# Strand, helix and loops: a minibinder against gamma-glutamylcyclotransferase

A lone tryptophan sits in a loop near the end of our target, a gamma-glutamylcyclotransferase from Burkholderiales. Its broad aromatic ring marks one end of a site that continues along a β-sheet and across a helix. All structures here are modeled, so every effect on binding is a prediction rather than a measurement.

Target sequence: MFSSSTLRRGEANDINRLQPAPRYLGQARIGGVLYDLGPYPGLVLGGAEPVLGEVYAIAPELERQLDVIEEVAPVPSGEYARRHVELVLDGRPLRCLVYEIDPARVRGRPRITTGDWLQRR

Starting binder, 93 residues: EEERVLLRVGPISGRSVRLPAGGYLLFVPIPSPEDADRDPPRYHLYYLPPDGPPYQLIPGFDNPDPEEFPYDPNDPVVKEAKEVYERIKKELQ

A model of the two together, with the target as the first chain:
């Protein structure tokens, strides 16, 4: 988004800049492993470790844009896949879209042991 | 019903710009280590029409073979995409 040598993580790729804007619903944890790919993480679902995420309500129009941004459309790149997970937020069950990285793409990459991208250091 | 629920675990790579002609121009950074220090970064450019599937535009900088991707330089969407791209390039300087 900005100069290539500047690390502007979070702001440069903030979902709140996309249109139509998402509506934040809260935080939730799911079972998985989070890997550090440098500018962004990769999530592999399953396992015992909790991964912290933010839950958003999004319009179908924003979903279509996210599919392109994550390169699962028009032709999947093979790096990420669309998945749905069941989670509970504030006592309510929700079925959530999430993008899972191909496990082959995280071979040799460091794990984010906190399960939280913002605390990866 | 029409609303979806997303679980986000990290930043969303990319940028979208709504076009006056309709739909969105989507800038998707190329995820390559050899391009990590590039200034400006290279992007895959996509157009997402309001009522059809997305397709990759060919502005020239991330397309290895322009014959594989349709490109009409007189298409208003392509002209708007080039203007948006040039503006974004200037903003990054």
């Amino acid at each position: 988004m900005f100069s290539s040598s500047t690390l502007r993580r979070g702001e440069a790729n903030d979902i709140n800049r996309l249109q139509p804007a998402p509506r934040y619903l809260g935080q939730a944890r799911i079972g998985g492993v989070l890997y550090d790919l440098g500018p962004y993480p990769g999530l592999v679902l399953g396992g015992a470790e909790p991964v912290l995420g933010e839950v958003y309500a999004i319009a179908p129009e924003l979903e279509r844009q996210l599919d392109v941004i994550e390169e699962v459309a028009p032709v999947p790149s093979g790096e990420y896949a669309r998945r749905h997970v069941e989670l509970v937020l504030d006592g309510r069950p929700l079925r959530c879209l999430v993008y899972e990285i191909d496990p082959a793409r995280v071979r040799g990459r460091p794990r984010i042991t906190t399960g939280d991208w913002l605390q990866r250091r | 019903e029409e609303e979806r629920v997303l679980l986000r675990v990290g930043p969303i790579s990319g940028r979208s710009v709504r076009l006056p002609a309709g739909g969105y121009l989507l800038f998707v950074p190329i995820p390559s280590p050899e391009d990590a220090d590039r200034d400006p970064p290279r992007y895959h450019l996509y157009y997402l029409p309001p009522d059809g599937p997305p397709y990759q535009l060919i502005p020239g900088f991330d397309n290895p073979d322009p014959e594989e991707f349709p490109y009409d330089p007189n298409d208003p969407v392509v002209k708007e995409a080039k203007e948006v791209y040039e503006r974004i390039k200037k903003e990054l300087q």

That tryptophan is target Trp117, and binder Pro11 rests against it, Tyr40 and Pro41. The binder's first strand, residues 4 to 8, joins the target's sheet through backbone hydrogen bonds. Its third and fourth strands cover the target helix carrying Arg64, Gln65, Val68 and Ile69.

Each trial makes substitutions in the best binder so far, called the reference, and is judged against it.

## The central loop and the helix face

Trial 1. The Ile12Thr+Asp37Thr variant shows much poorer predicted binding. In the reference, binder Ile12 lies in the loop after the first strand, touching target Ile15 and sharing a backbone hydrogen bond with target Asn13. Binder Asp37 has no lasting contact. The variant cannot be placed on the target with confidence. Shrinking a hydrophobic side chain and making it polar is a plausible cause, but this pair does not isolate it.

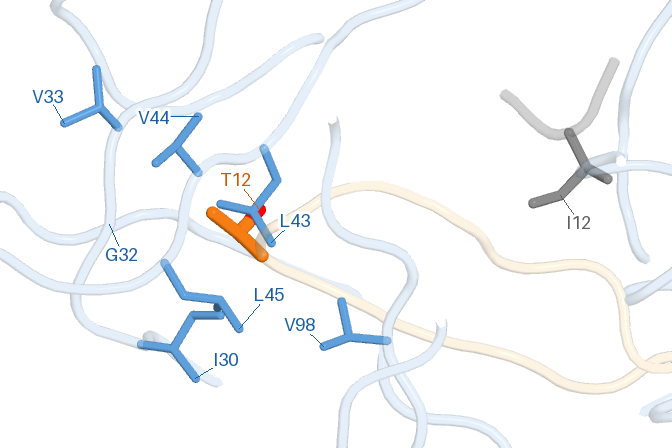
Ile12Thr overlaid on the earlier pose near target Ile30, Leu43 and Val98, with the old side chain gray, the new one orange and target residues blue. Each close-up shows one of several predicted models, with close polar atoms joined by dashes; only those that persist from model to model count as bonds in the text.

Trial 2. The Leu48Tyr+Gly52Ala change seems to hurt badly in the model. Binder Leu48, on the fourth strand, lies against target Arg64 and Gln65, while loop residue Gly52 only grazes Arg64. No reliable pose remains. Tyrosine may fit the helix face poorly, or alanine may strain a turn that relies on glycine's flexibility.

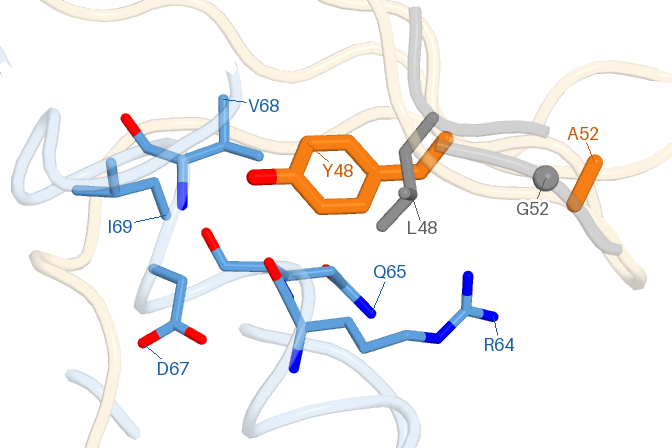
Leu48Tyr+Gly52Ala overlaid on the earlier pose beside target Arg64, Gln65 and Val68.

Trial 3. Arg15Phe+Asp37His in the binder, compared with the reference, produces tighter predicted binding. Neither original residue has a steady partner. Phe15, on the binder's second strand, now brushes target Leu18 and Ile69, while His37 stays unengaged. An aromatic ring should suit those hydrophobic neighbors better than a charge, although such light contact explains little. Both substitutions enter the reference.

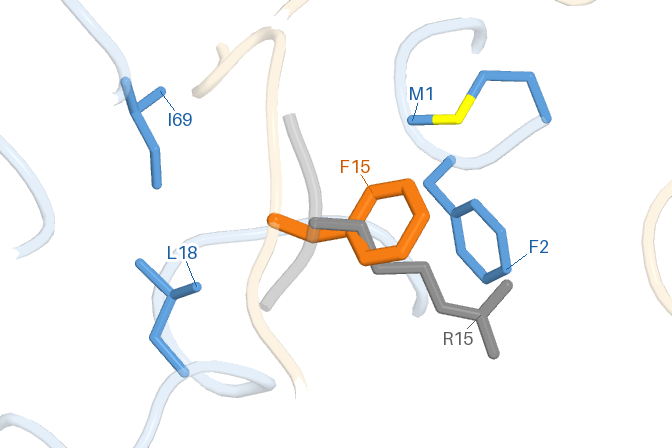
Arg15Phe with target Met1, Phe2, Leu18 and Ile69.

Trial 4. Checked in silico, Pro33Glu+Arg87Glu looks like a wash. Binder loop position 33, previously without a partner, gains a salt bridge to target Arg109. Position 87, in the binder's helix, has no steady contact either way. Exposed charges interact well with water already, which may be why pairing them gains nothing. The reference stays.

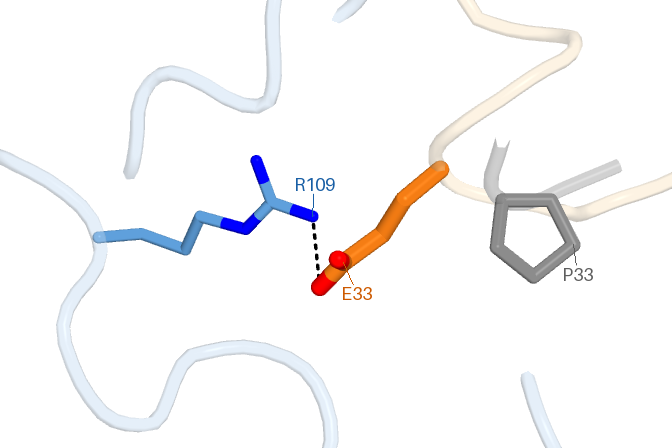
Pro33Glu with target Arg109.

## The sheet edge and the periphery

Trial 5. The predicted effect of Glu2Tyr+Leu7Arg+Ser13Asn+Arg18Tyr on binding is a large reduction. Binder Leu7 nestles among target Ile30, Gly53, Leu87 and Val98, and its backbone pairs with Leu97. Binder Glu2 and Ser13 only skim target Pro60 and Tyr40, respectively, and binder Arg18 has no steady partner in this reference. The variant finds no dependable pose. Burying a charge at position 7 is the likeliest problem, though any of the four could contribute.

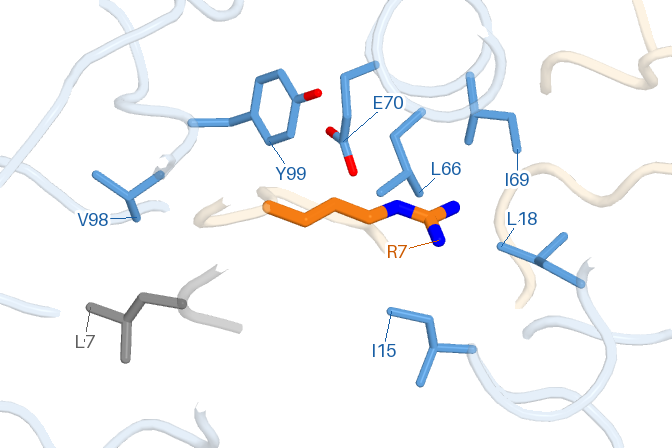
Leu7Arg overlaid on the earlier pose near target Ile15, Leu66, Val98 and Tyr99.

Trial 6. The Pro29Ile+Lys90Arg variant shows essentially unchanged predicted binding. Neither binder position, on the third strand and helix respectively, holds the target before or after. Elsewhere, binder Phe15 and Ser16 pick up contacts around target Arg17 and Gln19, while binder Tyr24 loses its hydrogen bonds and Val28 leaves target Val68. These shifts may offset each other, and the pair is not kept.

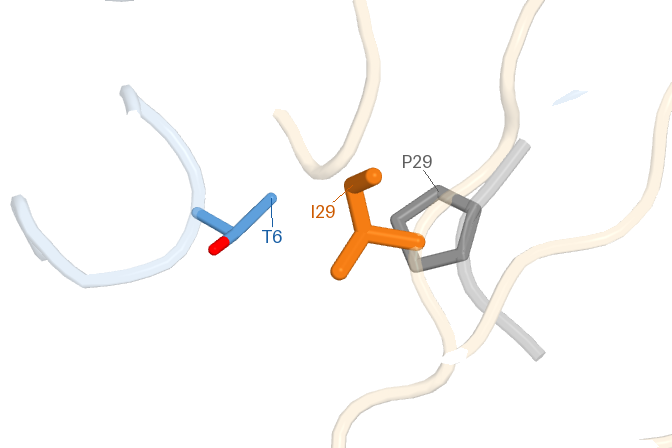
Pro29Ile near target Thr6, with the old binder overlaid on the new pose.

Trial 7. The His37Asp+Asp39His change seems to do nothing to modeled binding. Both binder loop positions remain without steady partners, though binder Val28 slips off target Ile69. Restoring Asp37 at no apparent cost hints that Phe15 mattered more in trial 3, but the accompanying substitution leaves that uncertain. The reference keeps His37 and Asp39.

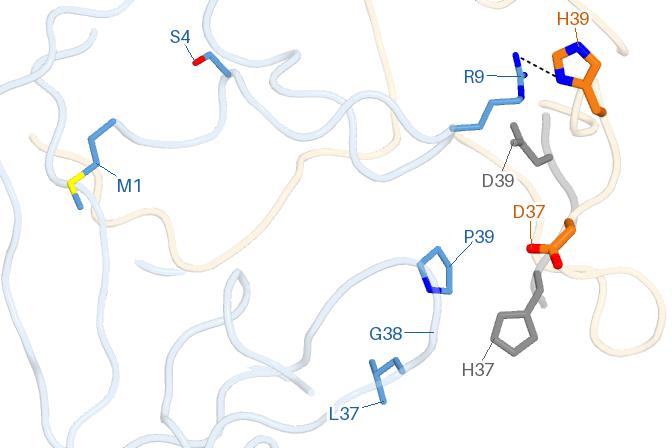
His37Asp+Asp39His near target Arg9, Leu37, Gly38 and Pro39.

Trial 8. Glu2Met+Pro54Leu, compared with the reference, produces looser predicted binding. Binder position 2 still only grazes target Pro60. Leu54 touches target Val68 and Pro74 as the proline did, but binder Tyr46 loses Pro74. Proline's rigid ring may hold this loop in a shape that supports the tyrosine. The pair is dropped.

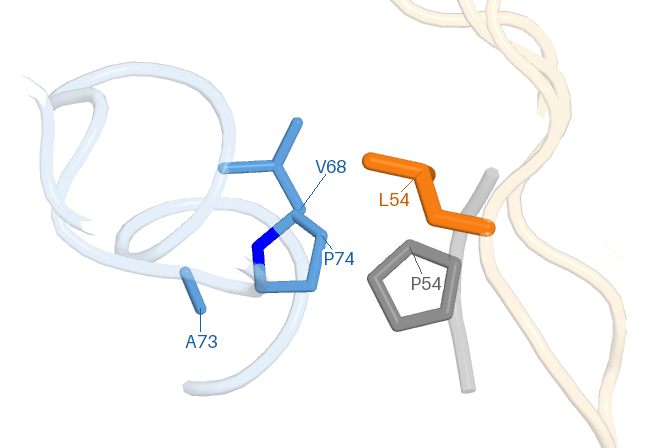
Pro54Leu with target Val68, Ala73 and Pro74.

Trial 9. Tested computationally, Ile88Val+Glu91Met looks neutral. Both positions lie in the binder's helix and lack steady target contacts before and after, so little effect is expected. Neither is carried forward.

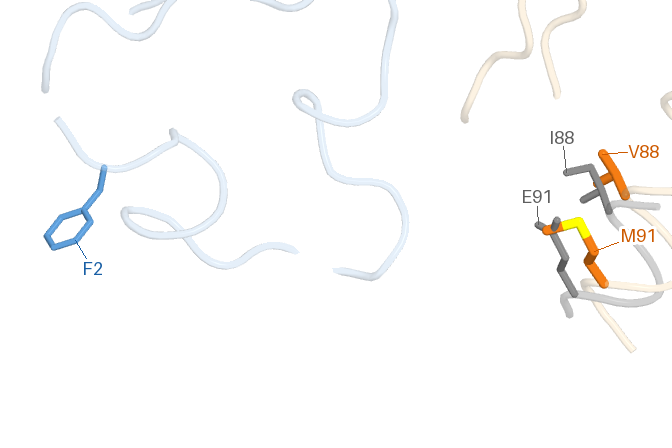
Ile88Val+Glu91Met with target Phe2.

## The first strand and the loop that follows

Trial 10. The predicted effect of Arg4Val+Leu6Met+Arg8Glu+Pro40Tyr on binding is neutral. Binder Val4 gives up arginine's salt bridge to target Glu63 and its contact with Pro60, but reaches Leu97. Met6 retains leucine's hydrophobic partners, target Ile58, Leu66 and Leu97. Glu8 loses arginine's salt bridges to target Asp14 and Glu54 and its packing against Ile15 and Tyr56. Binder position 40 stays unengaged, while binder Leu7 and Tyr24 shed some contacts.

The backbone hydrogen bonds at positions 4, 6 and 8 all survive, suggesting that strand pairing matters more here than the salt bridges. The reference stands.

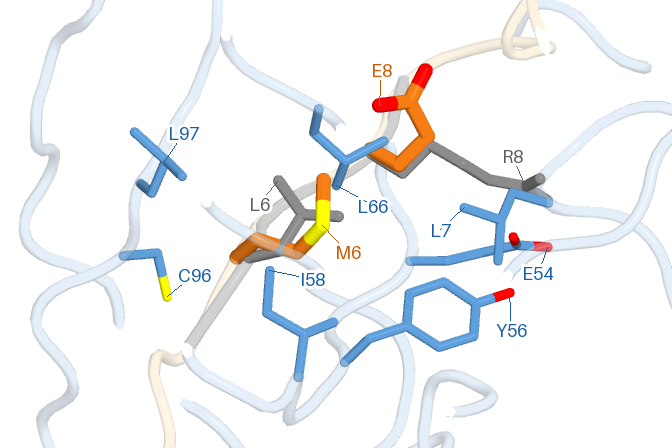
Leu6Met+Arg8Glu with target Glu54, Tyr56, Ile58, Leu66 and Leu97.

Trial 11. The Leu7Met+Val9Tyr variant shows about the same predicted binding. Binder Met7 keeps the backbone pairing and target Ile30 and Gly53, but loses Leu87 and Val98. Binder Val9 touches target Leu34, Leu43 and Val51. Its replacement leaves Val51, extends to Pro41, Gly42, Val98 and Tyr99, and hydrogen bonds to the backbone of Leu43 and Tyr99. There seems to be room for a ring, yet the richer contacts bring no net gain, and the pair is set aside.

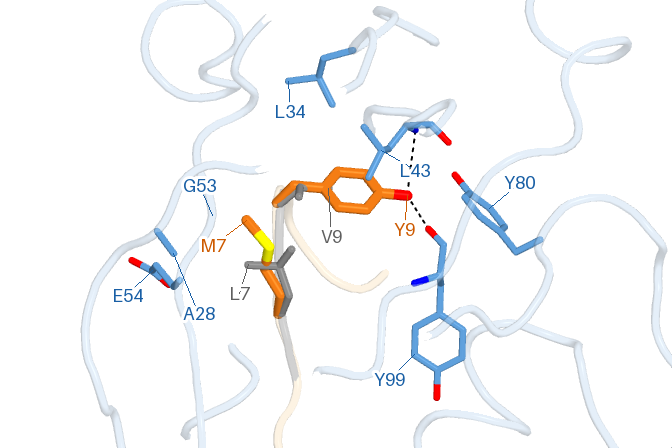
Leu7Met+Val9Tyr with target Leu34, Leu43, Gly53 and Tyr99.

Trial 12. The Arg8His+Gly14Ile change seems, in the model, to hurt severely. Binder Arg8 pairs with target Asp14 and Glu54, while Gly14, on the second strand, lightly touches target Ile69. The variant has no trustworthy pose. Since even glutamate was tolerated at position 8 in trial 10, suspicion falls on the branched side chain at 14, which could crowd the interface or distort the backbone.

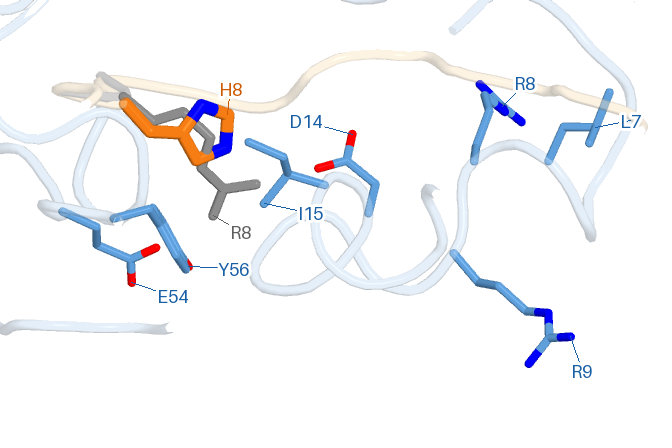
Arg8His with target Asp14, Ile15, Glu54 and Tyr56.

Trial 13. Gly14Ile+Pro41Leu+Tyr43Met+Leu48Gln produces far looser predicted binding than the reference. Binder Pro41 and Tyr43 have no steady target partners, whereas Leu48 covers target Arg64 and Gln65. Docking again becomes uncertain. This fits a need for glycine at 14, but it equally fits a need for leucine at 48, also replaced in trial 2.

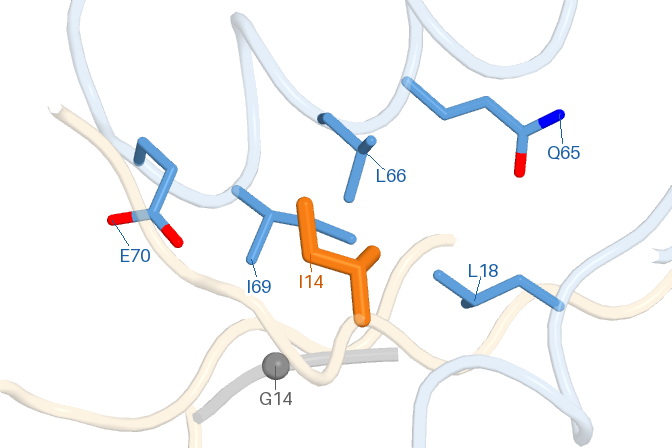
Gly14Ile overlaid on the earlier pose among target Leu18, Gln65, Leu66 and Ile69.

Trial 14. Checked in silico, Arg4Gln+Leu6Ile+Val9Thr+Arg18Lys comes out even. Binder Gln4 loses the salt bridge to target Glu63 but keeps its backbone bond to Ile58. Ile6 trades target Leu66 for Tyr56 and Tyr99. Thr9 holds target Leu34 and Val51 but lets go of Leu43, and Lys18 just reaches target Gln19. With strand pairing intact and position 6 still hydrophobic, these side chains appear interchangeable. None is adopted.

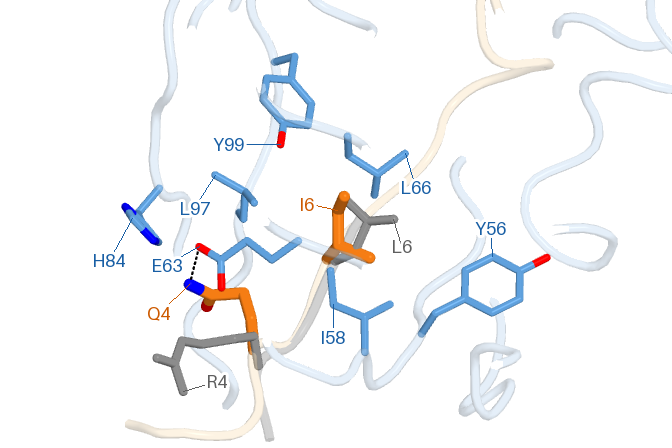
Arg4Gln+Leu6Ile with target Tyr56, Ile58, Glu63, Leu97 and Tyr99.

## Across the sheet and the helix

Trial 15. The computed effect of Arg4Lys+Leu6Lys+Tyr46Ser+Leu48Glu on binding is a steep reduction. In the reference, binder Leu6 sits among target Ile58, Leu66 and Leu97, Tyr46 covers target Val68 and Pro74, and Leu48 rests on the helix. No convincing complex forms. Position 4 has tolerated other side chains, so the likelier cause is making the other packing residues charged or small and polar.

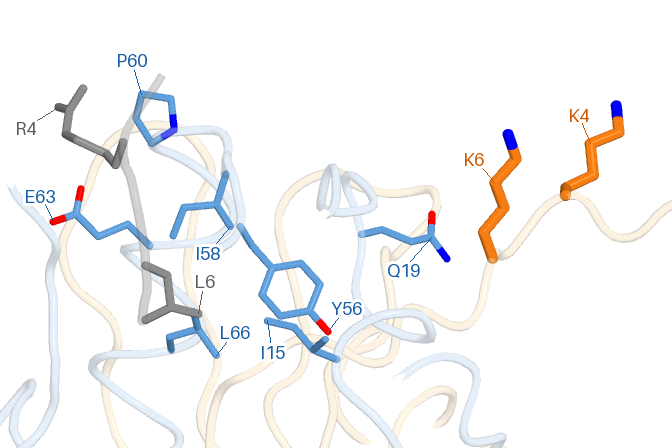
Arg4Lys+Leu6Lys overlaid on the earlier pose near target Tyr56, Ile58, Glu63 and Leu66.

Trial 16. The Arg4Val+Arg8Gln+Phe15Gln+Tyr24Glu variant shows much weaker predicted binding. Binder Tyr24, on the third strand, normally lies against target Gln19, Glu61 and Gln65, hydrogen bonding to Glu61 and the Gln19 backbone. The variant's placement is unreliable. Both arginines were replaceable in trial 10, which points toward the lost aromatic rings. Glu24 may also repel target Glu61.

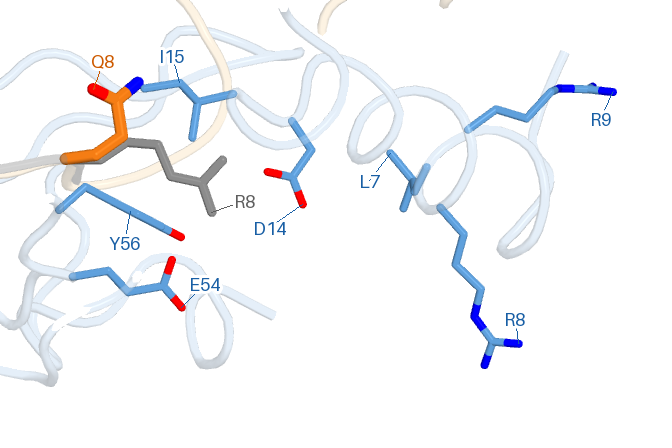
Arg8Gln with target Asp14, Ile15, Glu54 and Tyr56.

Trial 17. The Glu3Trp+Phe15Glu+Ser16Asp+Pro54Phe change seems to hurt greatly in the prediction. It replaces binder residues that form a salt bridge with target Arg23 (Glu3), brush Leu18 and Ile69 (Phe15), hydrogen bond to Gln65 (Ser16) and touch Val68 and Pro74 (Pro54). The model cannot settle on a pose. Adjacent acids near a hydrophobic patch could be costly, but the causes cannot be separated.

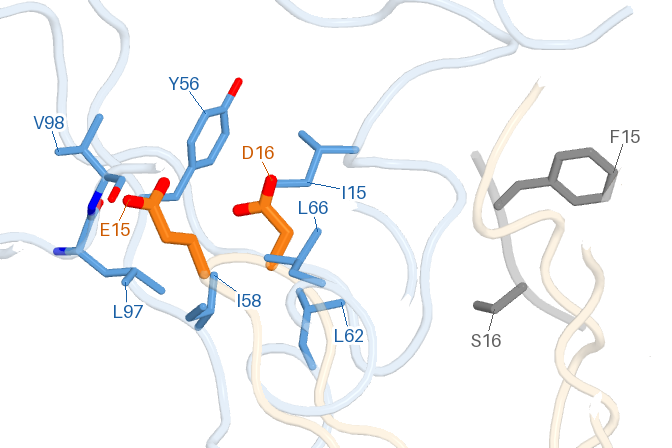
Phe15Glu+Ser16Asp overlaid on the earlier pose near target Ile15, Tyr56, Leu62 and Leu66.

## The end of the helix and nearby loops

Trial 18. Pro29Ile+Pro33Glu+His44Asn+Phe69Leu, compared with the reference, produces tighter predicted binding. None of the original residues has a steady target contact. Now binder Ile29 lies against target Pro39 and Tyr40, and Asn44, on the fourth strand, hydrogen bonds to target Glu71. Glu33 just reaches target Arg109, and binder Leu69 has no partner. Elsewhere, binder Ser13 bonds to the backbone of target Ile69, Leu26 packs against that residue, and Pro31 meets target Glu79.

Pro29Ile and Pro33Glu each appeared in a neutral trial, so the gain may depend on the other substitutions or on the combination. All four enter the reference.

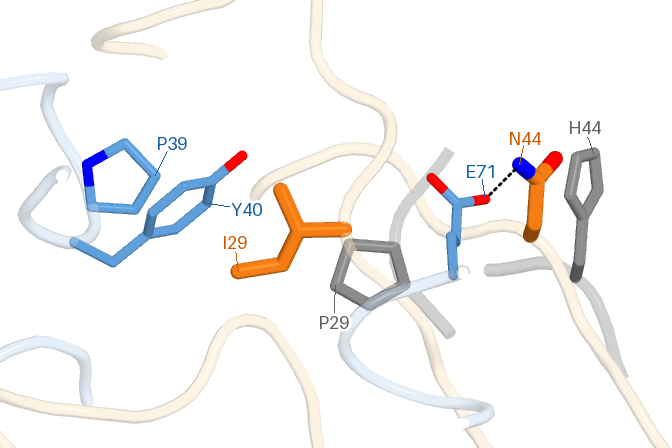
Pro29Ile+His44Asn with target Pro39, Tyr40 and Glu71.

Trial 19. Checked in silico, Ile12Pro+Tyr24Asp looks like a major downgrade. In this reference, binder Ile12 fits against target Leu18, Leu66 and Ile69, whereas proline touches only Asn13. Asp24 loses tyrosine's hydrogen bonds and scarcely reaches target Glu61 and Gln65. Binder Ser13 also loses its contacts, and binder Arg18 its salt bridge to Glu61. New contacts around target Arg17 and Gln19 do not compensate. Either substitution could be responsible, and neither is kept.

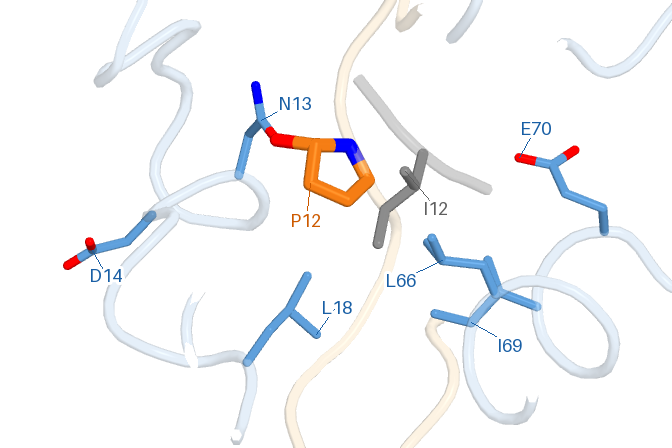
Ile12Pro with target Asn13, Leu18, Leu66 and Ile69.

## The whole interface

The best design comes from trial 18 and carries Arg15Phe+Pro29Ile+Pro33Glu+Asp37His+His44Asn+Phe69Leu. Its predicted binding is far better than the starting binder's, and its interface is modeled with confidence.

Final binder: EEERVLLRVGPISGFSVRLPAGGYLLFVIIPSEEDAHRDPPRYNLYYLPPDGPPYQLIPGFDNPDPEELPYDPNDPVVKEAKEVYERIKKELQ

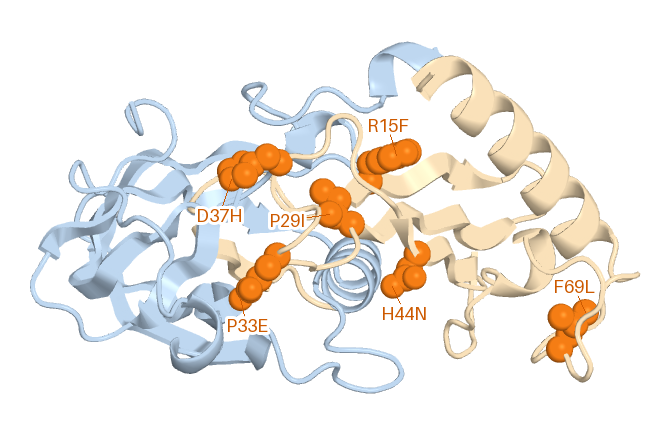
The final complex, with the target pale blue, the binder pale orange and side chains that differ from the start as orange spheres.

## What this target wants

The predictions favor a binder strand whose backbone pairs with target Glu54, Tyr56, Ile58 and Leu97. Binder positions 6 and 7 suit hydrophobic side chains: leucine, methionine or isoleucine at 6, and leucine or methionine at 7. Positions 4, 8 and 9 are more forgiving.

Around the target helix, they favor binder Ile12 against Leu18, Leu66 and Ile69, glycine at 14, and Tyr24 against Gln19 and Glu61. Binder Leu48, Tyr46 and Pro54 cover the stretch from target Arg64 to Pro74. The best model adds an aromatic ring at 15, finally resting on target Leu7, a hydrophobic side chain at 29 for target Pro39 and Tyr40, and a hydrogen bond donor at 44 for target Glu71.

The models disfavor variants with charges at binder positions 6 and 7, bulk at 14, acids at 24, or replacements for Ile12, Leu48 and Pro54. Each of those substitutions came with others, so individual blame remains an inference. Preserving backbone pairing and hydrophobic fit looks more useful here than adding exposed salt bridges.